The starting design is a nanobody directed at a NusG-like N-terminal domain-containing protein from Holdemania, and it sits against the target with both its CDR loops and one face of its framework. Every structure and outcome here is a computational prediction, and none comes from an assay.

The target, possibly one domain of the full protein: MRWYFVEVEKHHEEDVLELMKSSPFEAFLPKKQRYFKKQVLVTWVERLLFPGTIMITSDFPQAEFTKQFNEWLSQHSDISQWIHLEEKEYFSLQEDERLFLNSLMNEQHVIPISTGFLNEKQLIVESGPLQGLESRIKKIDRHQRTAQVRFQICGQMMLLNLGLIVKQSD

The starting nanobody: QVQLQESGGGLVQAGGSLRLSCAASGSVSSIYKMTWYRQAPGKQREWVATMLKDGKAVYASSVEGRFTLSRDNAKNTVYLQMNSLKPEDTAVYYCNLLQGLGSYWGQGTQVTVSS

Residues are numbered sequentially along each chain, without an antibody numbering scheme. The binder's Lys33, in CDR1, hydrogen bonds to the target backbone at Met20, Lys21, Ser23 and Phe25, where a helix runs into a loop. Both it and Lys53 of CDR2 form salt bridges with the target's Glu26. Nearby, the binder's Thr50 and Leu52 rest against target Pro24 and Ser22, respectively.

Further along, the binder's Ser103 and Trp105 hydrogen bond to target Asp59. Framework residues Tyr37, Trp47 and Trp105 cover a patch that includes the target's Pro24, Phe60 and Trp72, while the binder's Arg45 pairs with target Glu64.

The first step changes the binder's Thr35 to Tyr in CDR1, and predicted binding is much weaker. Threonine only grazes the target's Pro24, and the tyrosine variant cannot be placed on the target with confidence. A large ring may simply have no room here. The starting design remains the working design.

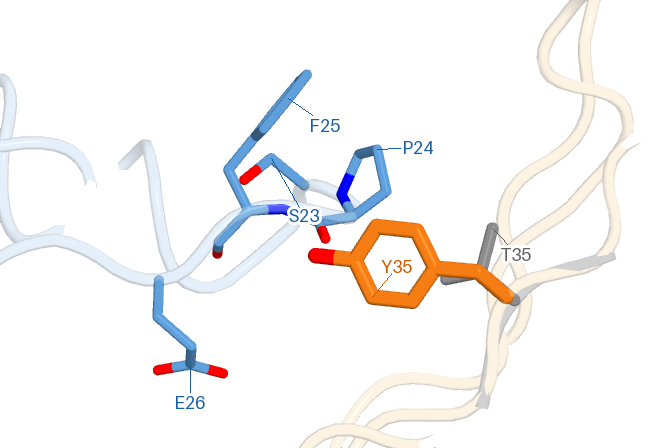
Thr35 to Tyr, overlaid on the earlier pose near target Pro24 and Phe25, with the old side chain gray, the new one orange and the target's residues blue. These views use one predicted model apiece and draw its polar contacts as dashes; the description keeps to bonds found in a majority of the models.

Next comes Ser103 to Leu in CDR3, which is predicted to be very harmful. Serine hydrogen bonds to the target's Asp59, something a leucine side chain cannot do, and the variant has no reliable pose. The lost bond, the added bulk or both could be responsible. Serine stays.

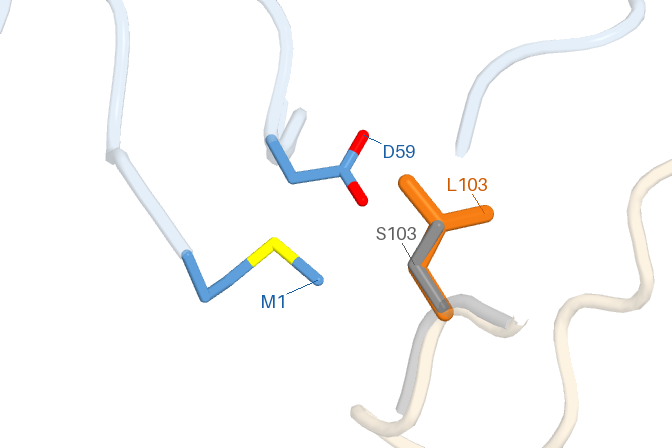
Ser103 to Leu, overlaid on the earlier pose beside target Met1 and Asp59.

In CDR2, Leu52 to Ala is predicted to be harmless, though no improvement. Leucine lies against the target's Ser22, whereas alanine only brushes Lys21 and Ser22. Neighbours seem to compensate: the binder's Val58 settles against Ser22, Thr50 against Ser23, and Lys33 shifts its packing from Glu26 to Pro24. The working design keeps leucine.

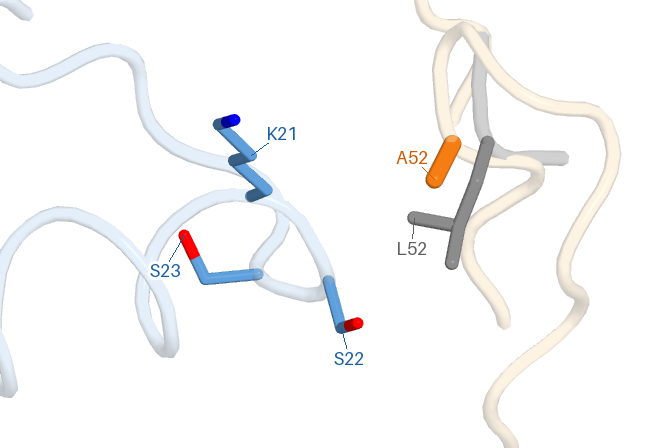
Leu52 to Ala, with target Lys21, Ser22 and Ser23.

Changing Leu98 to Ile in CDR3 leaves predicted binding about the same. Both isomers lean on the target's Glu26, and neither offers its polar surroundings a partner. The binder's Lys33 loses its hydrogen bond to the backbone of target Lys21, at no evident cost. The substitution is not kept.

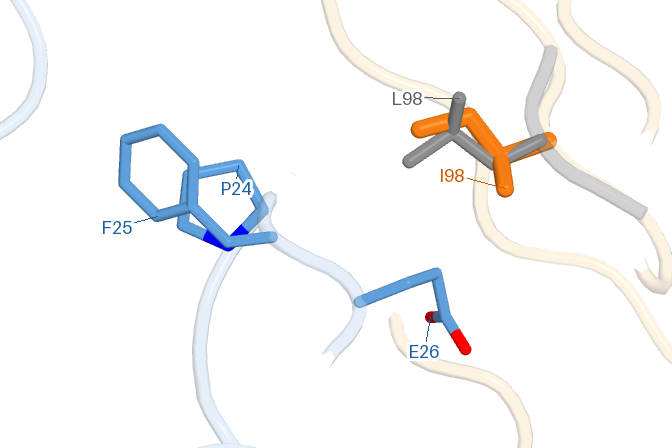
Leu98 to Ile, with target Pro24, Phe25 and Glu26.

At the same position, Leu98 to Arg makes predicted binding stronger. Arginine retains the packing against target Glu26 and adds hydrogen bonds to the side chain and backbone of Thr57, in a target strand. Its long stem and polar tip probably suit this site by doing both jobs at once.

Elsewhere, the binder's Leu101 comes to rest against target Thr57 and His109, while its Trp47 loses touch with target His76 and its Ser61 gives up a backbone hydrogen bond to target Gln75. Arg98 joins the working design.

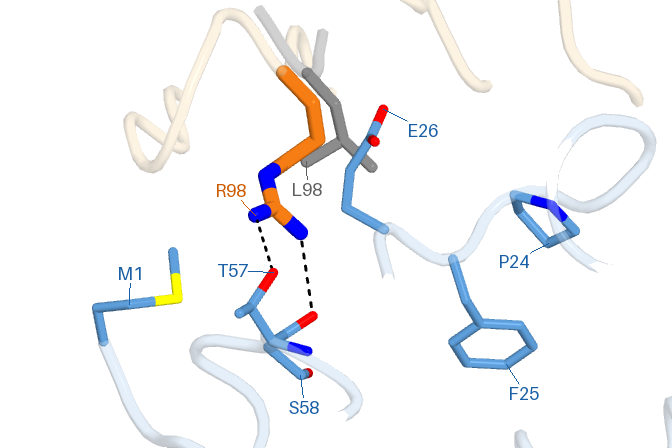
Leu98 to Arg, with target Glu26, Thr57 and Ser58 among the residues drawn.

With Arg98 in place, Leu52 to Tyr is predicted to be very harmful. Leucine's contact with the target's Ser22 gives way to an uncertain pose. Since alanine was tolerated, crowding against the end of the target helix is a likelier cause than the loss of leucine itself. The substitution is dropped.

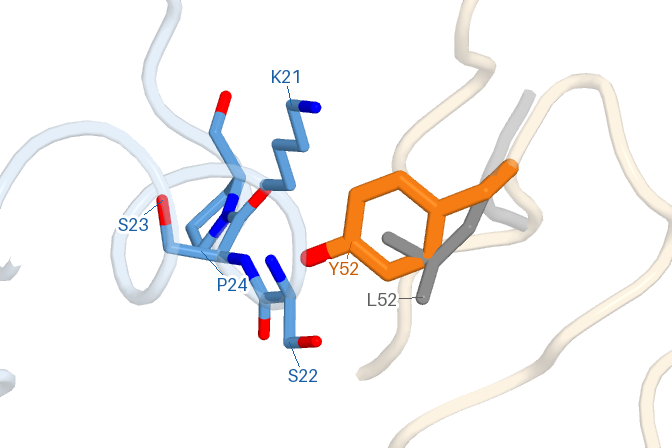
Leu52 to Tyr, overlaid on the earlier pose near target Lys21, Ser22, Ser23 and Pro24.

Leu52 to Gln also gives far weaker predicted binding and is set aside. No dependable arrangement replaces the one with leucine against target Ser22. Glutamine is similar in volume but longer and polar, so its amide may be stranded without suitable partners.

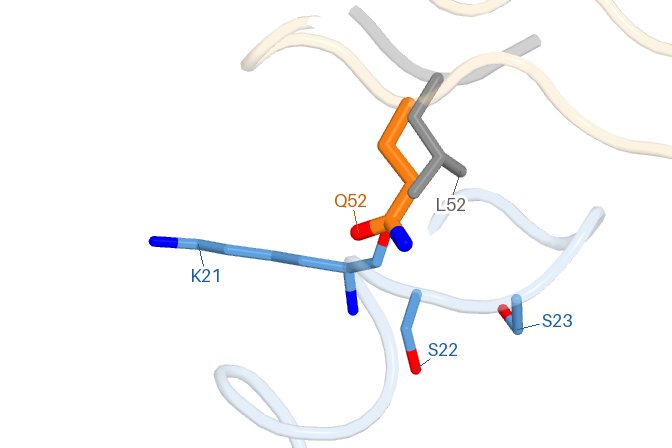
Leu52 to Gln, with target Lys21, Ser22 and Ser23.

Back in CDR3, Ser103 to Gln weakens predicted binding sharply. Glutamine could in principle inherit serine's hydrogen bond to target Asp59, yet the variant finds no convincing position. Polarity alone seems insufficient, and the donor may need to be on a short side chain. Serine is retained.

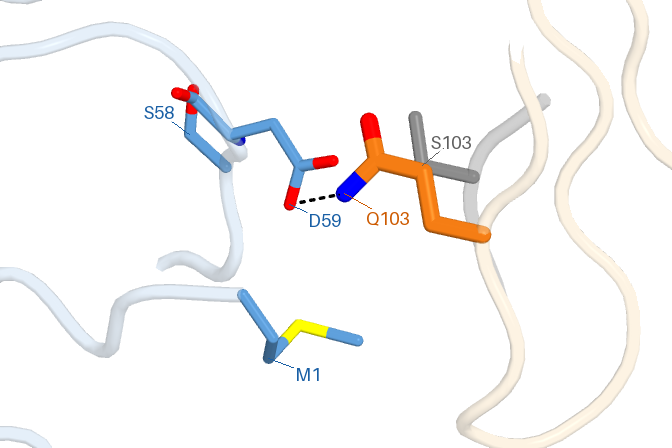
Ser103 to Gln, with target Met1, Ser58 and Asp59.

The following step, Thr50 to Ile in CDR2, is predicted to do considerable harm. Threonine nestles against the target's Pro24, but with isoleucine the pose becomes doubtful. Although a nonpolar side chain might seem a good match for proline, isoleucine adds bulk and removes a hydroxyl, and either could matter. Thr50 stays.

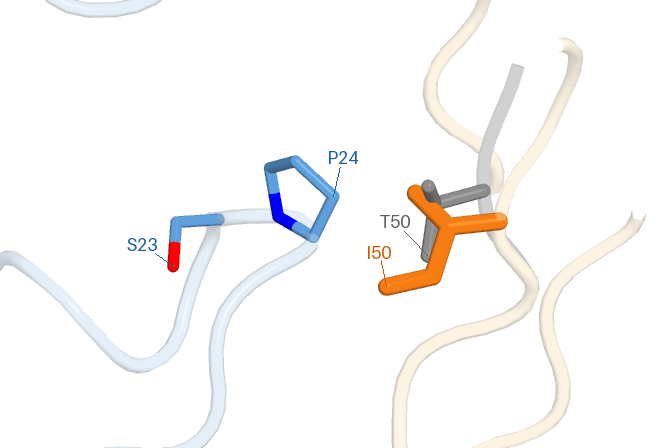
Thr50 to Ile, with target Ser23 and Pro24.

With Ser103 to Gly, predicted binding is much weaker, so the working design is unchanged. The hydroxyl that bonds to target Asp59 is gone, and the complex is no longer modelled with confidence. Glycine cannot crowd anything, which points to the missing bond or perhaps a more flexible loop.

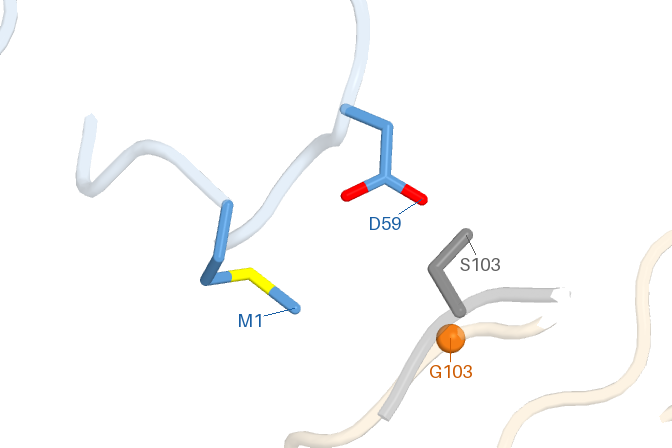
Ser103 to Gly, with target Met1 and Asp59.

Thr50 to Ala is predicted to be very harmful and is also discarded. Alanine offers less surface than threonine to the target's Pro24, and no trustworthy pose emerges. With larger and smaller nonpolar replacements both faring badly, the site may need threonine's particular shape, its hydroxyl or both.

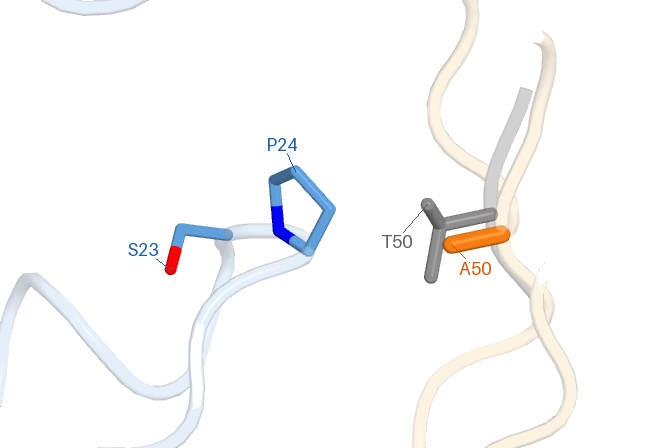
Thr50 to Ala, with target Ser23 and Pro24.

For Leu52 to Phe, the prediction is far weaker binding, and leucine stays. Where leucine fits against target Ser22, phenylalanine leaves the nanobody's placement unresolved. Tyrosine's hydroxyl therefore seems not to have been the whole problem. Taken together, the variants suggest that this position accepts nonpolar side chains no larger than leucine.

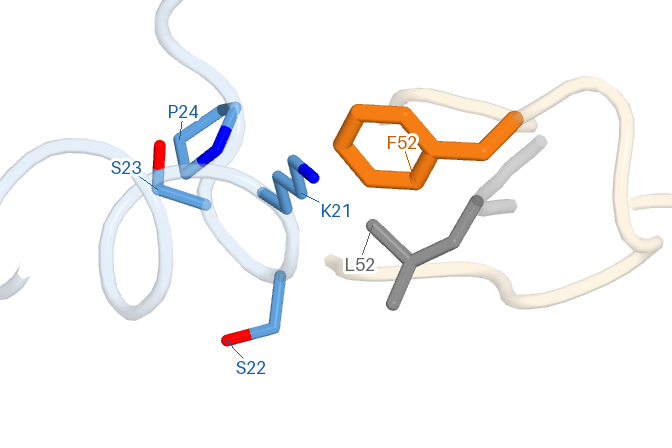
Leu52 to Phe, with target Lys21, Ser22, Ser23 and Pro24.

In CDR3, Leu101 to Ser is predicted to be helpful. Leucine lies against the target's Thr57 and His109, while serine gives up that packing and only skims Met1. The contacts do not explain the gain, though a small polar residue may sit more comfortably in this part of the loop. Ser101 is carried forward alongside Arg98.

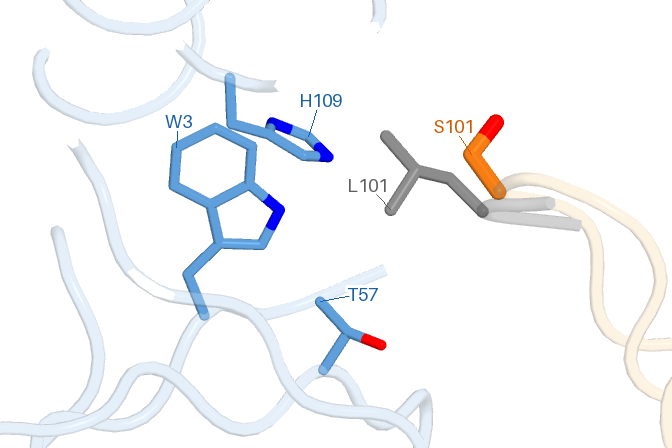
Leu101 to Ser, with target Trp3, Thr57 and His109.

On that background, Ser103 to Arg makes predicted binding much weaker. A positive charge looks like a natural partner for the target's Asp59, but trading serine's hydrogen bond for it yields no credible pose. As with glutamine, the side chain may be too long for the geometry. Serine stays again.

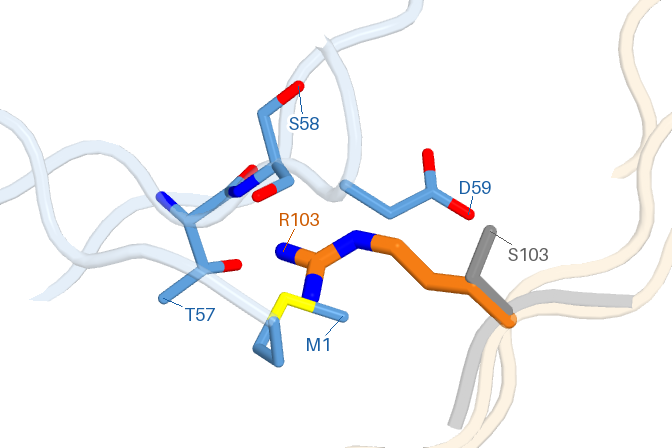
Ser103 to Arg, overlaid on the earlier pose near target Met1, Thr57, Ser58 and Asp59.

Val58 to Thr in CDR2 is predicted to be neutral. These similarly shaped residues both make only glancing contact with target Ser22. The binder's Lys33 regains its bond to the backbone of target Lys21, and its Thr35 and Trp47 pick up packing against target Pro24 and His76, respectively, with no net benefit. Valine is kept.

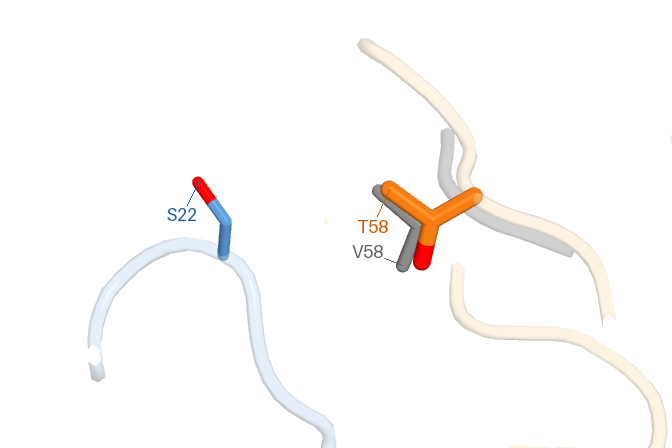
Val58 to Thr, with target Ser22.

Also in CDR2, Lys56 to Thr is predicted to be very harmful. Lysine has no consistent contact with the target, yet the threonine variant cannot be positioned reliably. Contacts offer no explanation, and an effect on loop shape or overall charge is only a guess. Lys56 is retained.

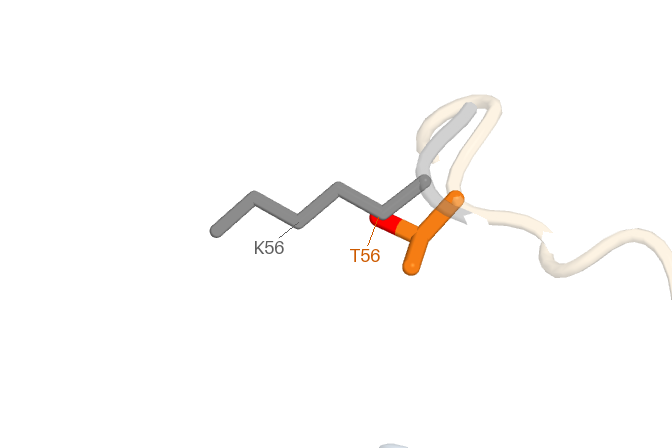
Lys56 to Thr, with no target residue close enough to be drawn.

The best design overall combines Leu98 to Arg with Leu101 to Ser. Its predicted binding is stronger than that of the starting design, and its interface is modelled with moderate confidence.

Its sequence: QVQLQESGGGLVQAGGSLRLSCAASGSVSSIYKMTWYRQAPGKQREWVATMLKDGKAVYASSVEGRFTLSRDNAKNTVYLQMNSLKPEDTAVYYCNLRQGSGSYWGQGTQVTVSS

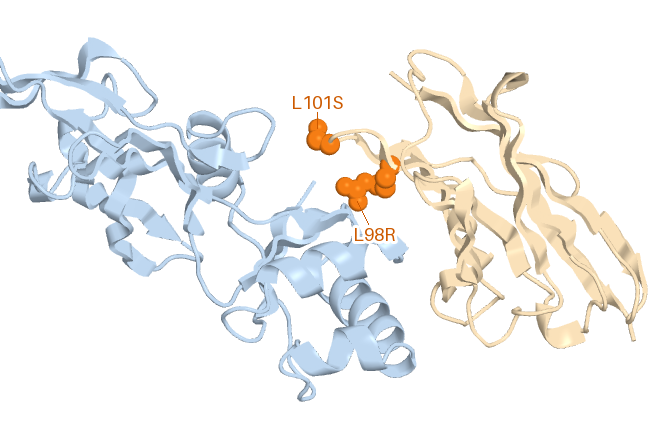
The whole final complex, with the target pale blue, the binder pale orange and the side chains of Arg98 and Ser101 as orange spheres.

For this target, the predictions favor a binder that supplies well-placed hydrogen bond donors: a long arginine at position 98 to reach across target Glu26 to Thr57, and a short serine at 103 for target Asp59. They also favor threonine at 50 against target Pro24, leucine or alanine at 52 beside target Ser22, and serine over leucine at 101. The binder's Lys33, Lys53 and Arg45 meet acidic target residues, and its Tyr37, Trp47 and Trp105 cover the nonpolar patch, although none of these was varied.

The predictions argue against tyrosine at binder position 35, aromatic rings or glutamine at 52, and replacing Thr50 or Ser103. They also advise caution with Lys56, which appears to matter even without a steady contact to the target.